Side-chain chemistry at a modelled nanobody interface

The target is a carboxypeptidase regulatory-like domain-containing protein from an Acidobacteriota bacterium, and the sequence used may represent a single domain of it.

Target sequence: MWNRRRLLACLLLGSSSLWAKKKKKKAAKDENLGLLTGTVFQSSGFSLPGAKVTATAEDDPKVKFETISDGRGEFSFRAPAGAEPGSARRYKVRAEAKGFQPGEKSADVYLAQRTNMNLLLSPEKAQ

Starting nanobody sequence: QVQLQESGGGLVQAGGSLRLSCAASGTIPSNAVSGWYRQAPGKEREFVATIDDDGEAFYADSVKGRFTISRDNAKNTVYLQMNSLKPEDTAVYYCAVMEGGGRRPDYWGQGTQVTVSS

Predicted complex (target, then binder):
């Protein structure tokens, strides 16, 4: 009788400690991302679907994301943010489309925040 | 609700100048793309100039070097300086604002008439 009560108490205490460690580790990992969104436009102000959009971290070229602008010209990335609250990680964002000159801007990505930006592409000189 | 109102249109002789203004009522995001468009009688509405959220300007070839778009975010106002005006610049001029990725601008003004006489 005495051993079963002591075993249950030990298991409950051990479970609480393990749960706290998992929660801490998960919270730290989940706080590393920000959302980088935007729209690719033609220089005329109409949206530009099908553009290739590349985001490259300025501090590490191996941190790179690529997508295609959707039917509304929109794009999004979930990207590593600045390491500390309130700090940014800067990305060079480039858009390319057939018939257009490439466009490029920098954007700052903050932890657990949405950064919105726009890219306007001029037609290639065949007009 | 945002409303756009153009002003500064009128009658001017060829070679003259006009400055159009587009004032916004309500809140427009500081990162919005703004533009000027025009429509002459019997023609489709055409692009004139846009200004992006970083202040970079883009122009139709027909107006490059003569027209300048600018923005004053503190006044919620976009300007179009039109110099060396030609009779073919005669049109109703509209301002527009693009907030997001849509097929059309989110907001349009009522338009202001510009008439350039020979």
């Amino acid at each position: 009788m005495w051993n079963r009560r002591r075993l249950l108490a030990c298991l409950l205490l051990g479970s609480s400690s393990l749960w706290a460690k998992k929660k801490k580790k998960k919270a730290a990992k989940d706080e590393n991302l920000g959302l980088l969104t935007g729209t690719v436009f033609q220089s005329s102000g109409f949206s530009l679907p099908g553009a290739k959009v590349t985001a490259t971290a300025e501090d590490d070229p191996k941190v790179k994301f690529e997508t295609i602008s959707d039917g509304r010209g929109e794009f999004s990335f979930r990207a590593p943010a600045g390491a500390e609250p309130g700090s940014a990680r800067r990305y060079k964002v480039r858009a390319e489309a057939k018939g257009f000159q490439p466009g490029e801007k920098s954007a700052d990505v903050y932890l657990a925040q949405r950064t919105n930006m726009n890219l306007l592409l001029s037609p290639e000189k065949a007009q | 609700q945002v409303q756009l109102q153009e002003s500064g249109g009128g009658l001017v002789q060829a070679g003259g100048s006009l400055r159009l203004s587009c004032a916004a009522s309500g809140t427009i995001p500081s990162n919005a793309v703004s533009g000027w468009y025009r429509q002459a009688p019997g023609k489709e509405r055409e692009f004139v100039a846009t200004i992006d959220d970083d202040g970079e300007a883009f122009y139709a070839d027909s107006v490059k070097g003569r027209f300048t778009i600018s923005r004053d975010n503190a006044k919620n106002t976009v300007y179009l300086q039109m110099n060396s005006l030609k009779p073919e610049d005669t049109a109703v001029y509209y301002c527009a604002v693009m907030e997001g990725g849509g097929r059309r601008p989110d907001y349009w003004g009522q338009g202001t008439q510009v008439t350039v006489s020979s």

The site combines strands, which carry F41, E74, K105, N116, N118 and L120, with loops that include the stretch from S43 to S47. Numbering is sequential along each chain, without an antibody numbering scheme. Structures and outcomes alike are computed rather than measured, with each effect obtained by comparing how predicted interfaces score.

In the starting design, the binder's CDR2 aspartates D52, D53 and D54 form salt bridges with target K105. Binder Y37, F47, T50 and F58 gather around target S43 and S44, while V33 and M98 rest against target F41. Each trial mutates the binder and is compared with the incumbent, the best design up to that point.

Trial 1 combines D52->I and F58->L in CDR2, and predicted affinity decreases sharply. In the incumbent, D52 pairs with target K105 and touches L120, while F58 lies against target S43 and L120. The variant cannot be placed reliably on the target. Losing a charge and an aromatic ring could each matter, but their effects cannot be separated.

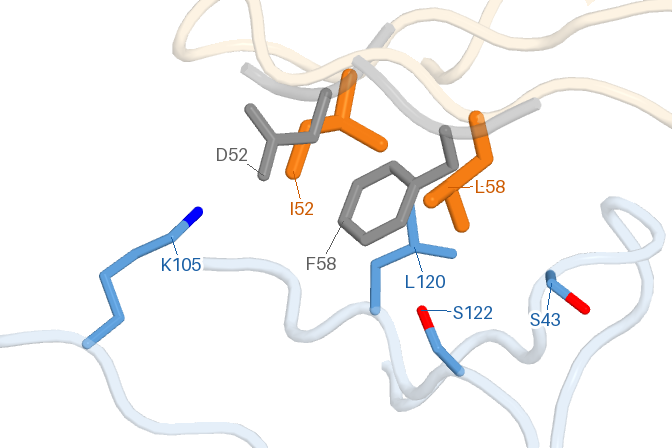
D52->I and F58->L near target S43, K105 and L120, with old side chains in gray, new ones in orange and target residues in blue. In every panel, a dashed line is a polar contact in that particular model; the text counts only contacts that most of the models share.

Trial 2 makes T50->M in CDR2 and is far inferior by the score. Threonine donates a hydrogen bond to the backbone of target S43 and touches S44. Methionine is longer and has no hydroxyl, so it presumably cannot preserve that arrangement, although no dependable complex emerges to show this.

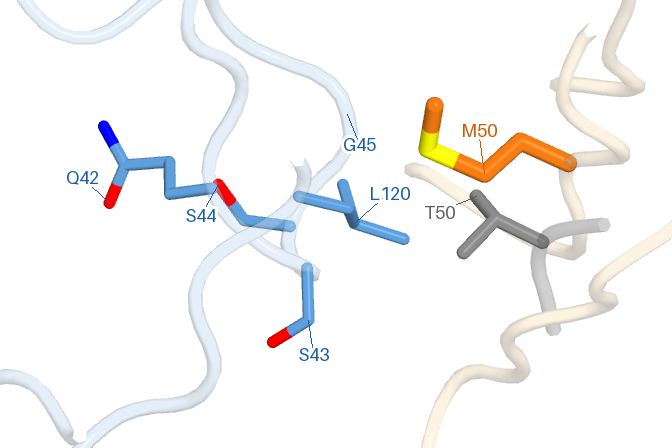
T50->M beside target S43, S44, G45 and L120.

Trial 3 introduces N31->Y in CDR1, and predicted affinity increases. The backbone hydrogen bond from this position to target N118 survives, and the tyrosine adds contact with target N116. The ring's broad surface probably accounts for the gain, even though binder V33, T50 and D52 each shed a contact. The variant becomes the incumbent.

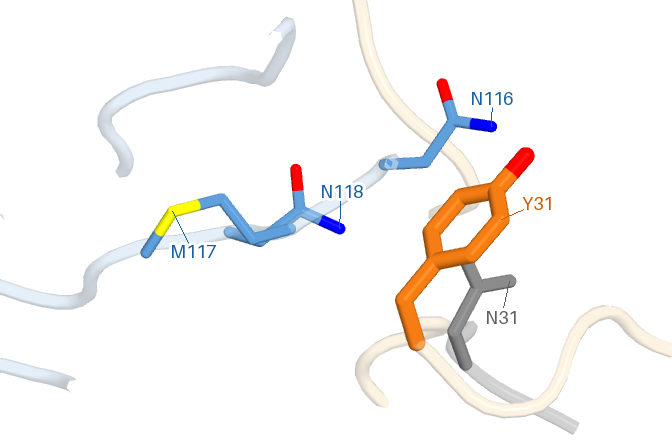
N31->Y with target N116, M117 and N118.

Trial 4, T50->R, brings a large decrease in predicted affinity. The hydrogen bond to target S43 has no clear replacement, since the binding arrangement becomes uncertain. Arginine can donate hydrogen bonds, but its long, charged side chain seems a poor substitute for a hydroxyl held close to the main chain.

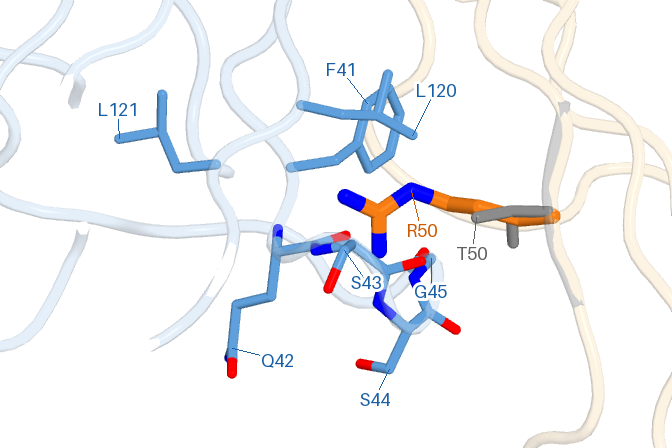
T50->R, overlaid on the earlier design's pose, near target F41 to G45 and L120.

Trial 5 tests G100->E in CDR3, which scores as greatly inferior. The glycine only grazes target T39, F41, E74 and N118, whereas the glutamate brings a negative charge close to E74. The binder shifts, separating its V33 from target F41 and its D54 from target K105. Repulsion is a likely cause, perhaps compounded by crowding.

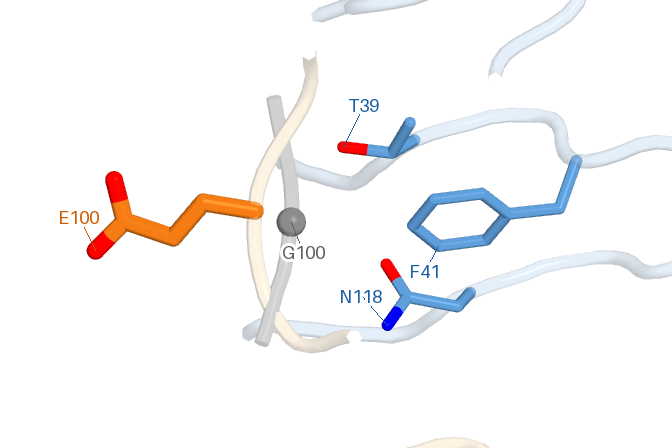
G100->E near target T39, F41 and N118.

In trial 6, D53->W in CDR2 makes predicted affinity decrease steeply. The aspartate forms a salt bridge with target K105, which a bulky, neutral tryptophan cannot do. The model finds no convincing placement for the variant, so the lost charge and the added bulk both remain possible explanations.

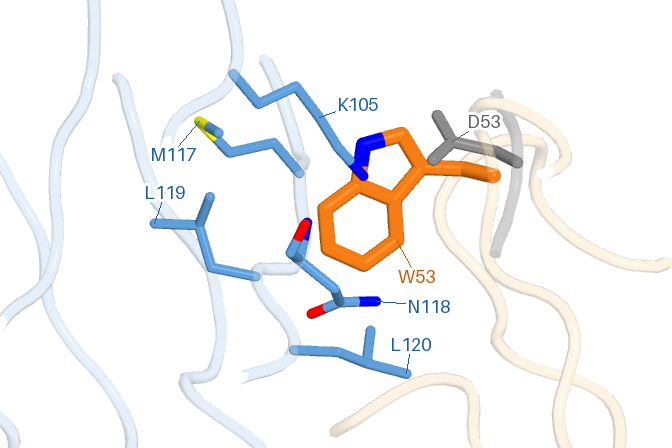
D53->W, overlaid on the earlier design's pose, with target K105 and M117 to L120.

Trial 7 makes F58->I and is inferior by the score. Isoleucine keeps contact with target L120 and reaches S122, but gives up S43. Binder T50 also loses its hydrogen bond to S43, and F47 and V33 lose contacts, despite new ones from Y37, R103 and R104. The flat ring may help seat the target loop in a way that a smaller, branched side chain cannot.

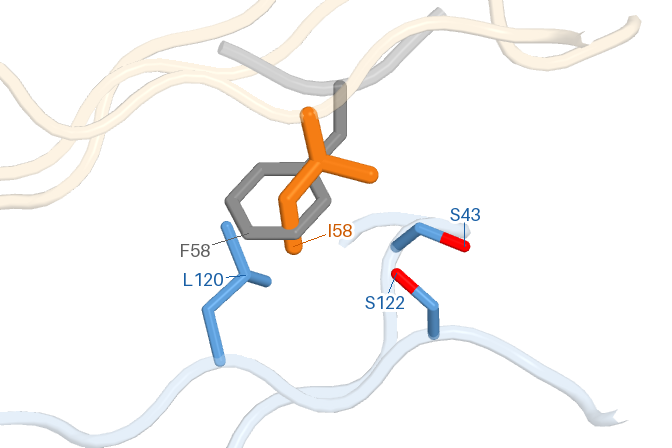
F58->I with target S43, L120 and S122.

Trial 8 pairs T50->W with G102->E in CDR3, and the variant is far inferior by the score. In the incumbent, T50 bonds to target S43, and the G102 backbone bonds to target S47 and R72. No trustworthy pose is obtained after mutation. The earlier T50 variants suggest that tryptophan could suffice to explain this, leaving the glutamate's effect unknown.

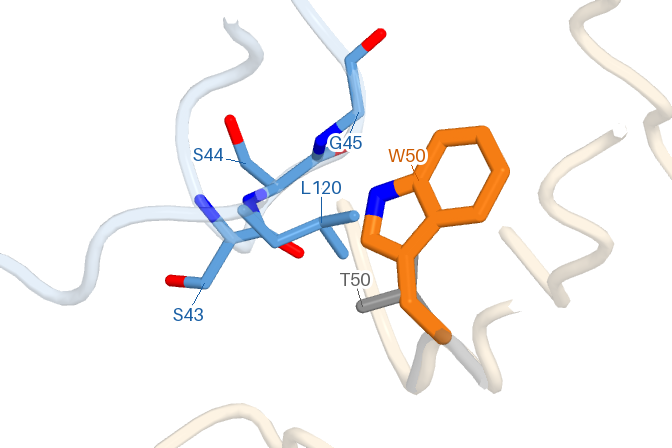
T50->W, overlaid on the earlier design's pose, beside target S43, S44, G45 and L120.

With R104->G in CDR3, trial 9 yields an increase in predicted affinity. The arginine has no persistent target contact, and the glycine only brushes target G45 and F46. Neighbouring binder R103, however, gains a main-chain hydrogen bond with target S47, while the G102 bond to target R72 and the V33 contact with target F41 disappear. Glycine's flexibility may let CDR3 settle more favorably against the target loop. R104->G joins N31->Y in the incumbent.

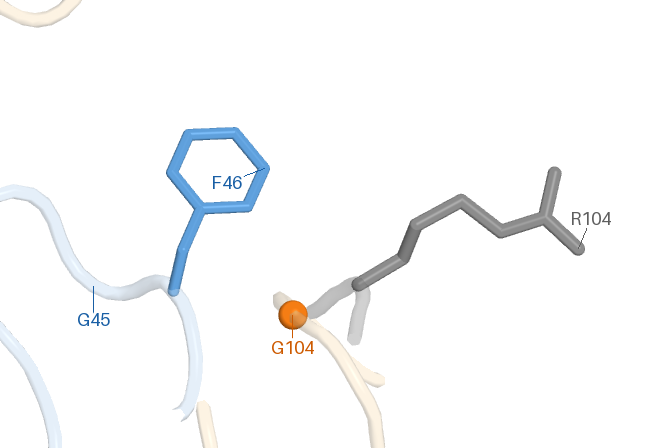
R104->G near target G45 and F46.

Trial 10 changes the adjacent residue, R103->M, and predicted affinity decreases. The main-chain bond to target S47 persists. Binder E99 loses a backbone hydrogen bond to target N118, but V33 regains target F41 and D54 forms a salt bridge with target K105. These contacts do not readily explain the decline.

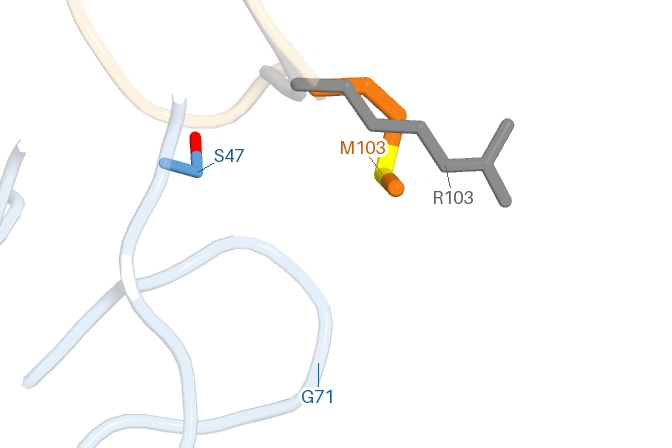
R103->M with target S47 and G71.

Trial 11 makes T50->V, which is inferior by a wide margin in score. Valine touches target S43 and L120 but cannot hydrogen-bond to the S43 backbone. Binder V33, F47 and F58 each lose a contact, while Y37 and P105 gain contacts with target G45. Because valine closely matches threonine in size and shape, this trial points most directly to the hydroxyl as the important feature.

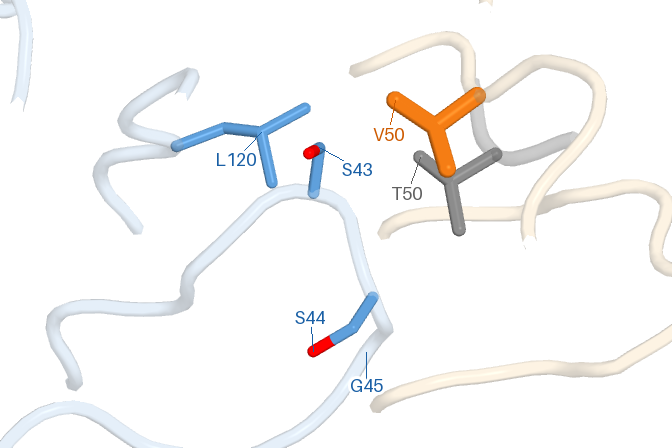
T50->V beside target S43, S44, G45 and L120.

Trial 12 combines T50->G with P105->L in CDR3, and predicted affinity decreases greatly. The threonine's bond to target S43 and the proline's light contact with target G45 both vanish, and neither replacement engages the target steadily. The binder shifts, with G101 now bonding to target N116 and N118 while G102 and R103 release target S47. The result agrees with a need for the hydroxyl, though the proline's loss may contribute.

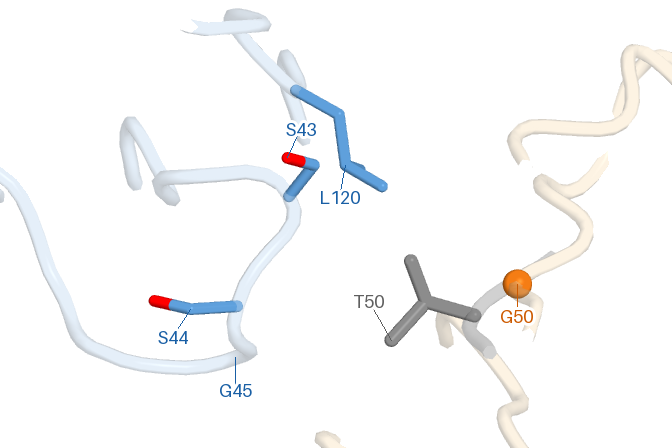
T50->G beside target S43, S44, G45 and L120.

Trial 13 introduces E56->R and F58->W in CDR2, and the pair is superior by the score. E56 has no stable target contact, whereas arginine just reaches target E104, an opposite charge. Tryptophan retains the contacts with target S43 and L120 and adds a hydrogen bond to S122, as its indole NH allows. Either change could help, and neither is tested alone. Both pass into the incumbent.

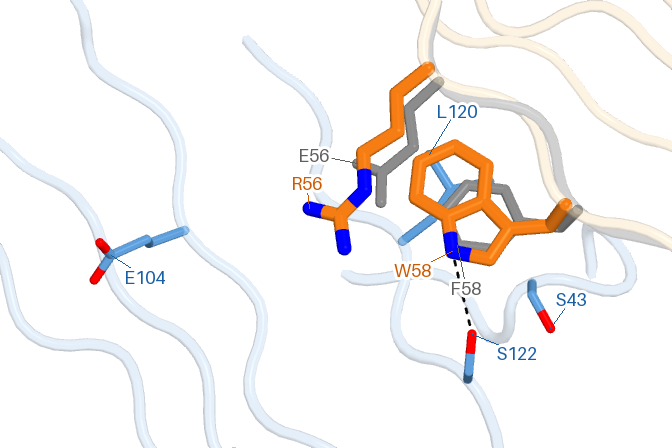
E56->R and F58->W with target S43, E104, L120 and S122.

In trial 14, E99->L in CDR3 leaves predicted affinity essentially unchanged. Both side chains lie at the fringe of target N118, and binder V33 recovers contact with target F41 to no evident benefit. The charge here appears dispensable, and the incumbent keeps its glutamate.

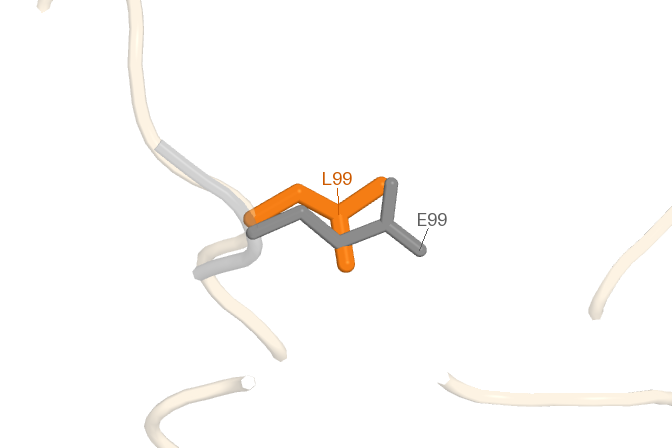
E99->L, with no target residue close enough to be drawn.

Trial 15 couples Y31->G with R103->K and proves far inferior by the score. Glycine preserves the backbone bond to target N118 but loses the contact with N116. Lysine merely skims target F46, without the main-chain bond to S47, and binder G101 loses its bond to target T39. Removing the ring plausibly undoes the gain of trial 3, but the lysine may share responsibility.

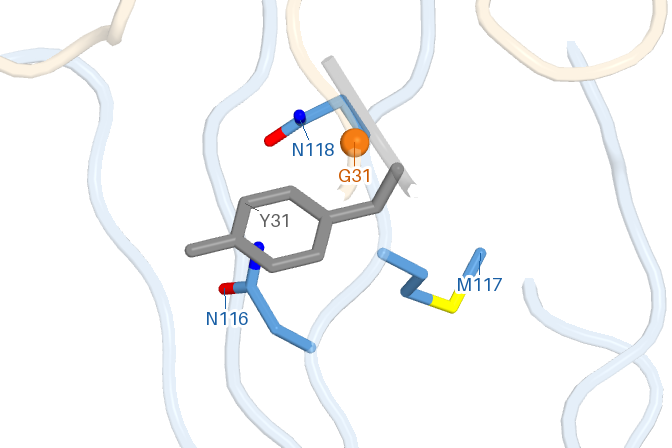
Y31->G with target N116, M117 and N118.

Trial 16 makes D54->E in CDR2, and the score is about level with the incumbent's. Either residue rests against target K105, suggesting that an extra methylene is tolerated when the charge is kept. The incumbent retains D54.

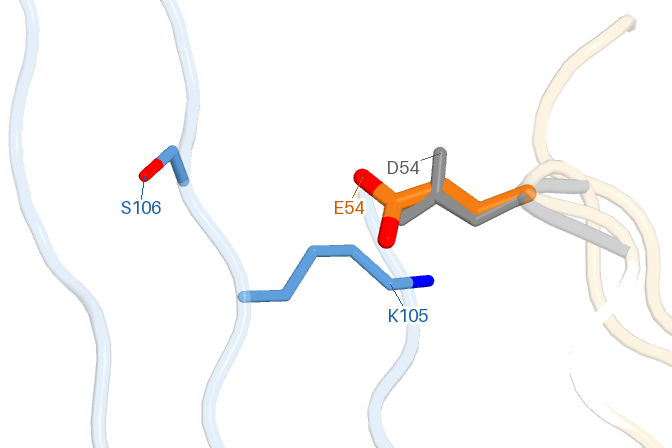
D54->E with target K105 and S106.

The best design overall is that of trial 13, carrying N31->Y, E56->R, F58->W and R104->G. It is far superior to the start by the score, and its interface is modelled with confidence.

Final nanobody sequence: QVQLQESGGGLVQAGGSLRLSCAASGTIPSYAVSGWYRQAPGKEREFVATIDDDGRAWYADSVKGRFTISRDNAKNTVYLQMNSLKPEDTAVYYCAVMEGGGRGPDYWGQGTQVTVSS

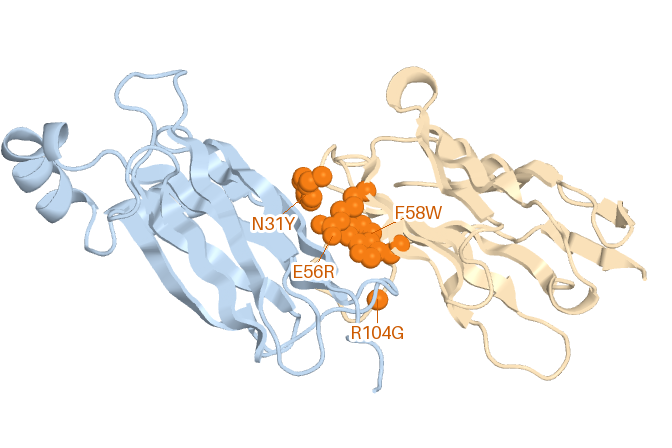
The final complex, with the target in pale blue, the binder in pale orange and side chains that differ from the start as orange spheres.

Against this target, the predictions favor threonine at binder position 50, where a short side chain offers a hydroxyl to the backbone of target S43, with Y37 and F47 engaging the same loop. They favor aromatic side chains on either side: tyrosine at 31 against target N116, and a ring at 58 across target S43 and L120, with tryptophan reaching S122 in a design that also carries R56. Target K105 is best met by acidic residues at binder positions 52 to 54, of which 54 accepts either aspartate or glutamate.

In CDR3, the best design holds M98 against target F41 and uses backbone hydrogen bonds to target T39, S47 and R72. The predictions favor glycine at binder positions 100 and 104 and arginine at 103, while 99 appears permissive. They disfavor losing the hydroxyl at 50, placing an acid at 100 near target E74, replacing D53 with a bulky neutral residue, and exchanging the ring at 58 for a smaller aliphatic side chain.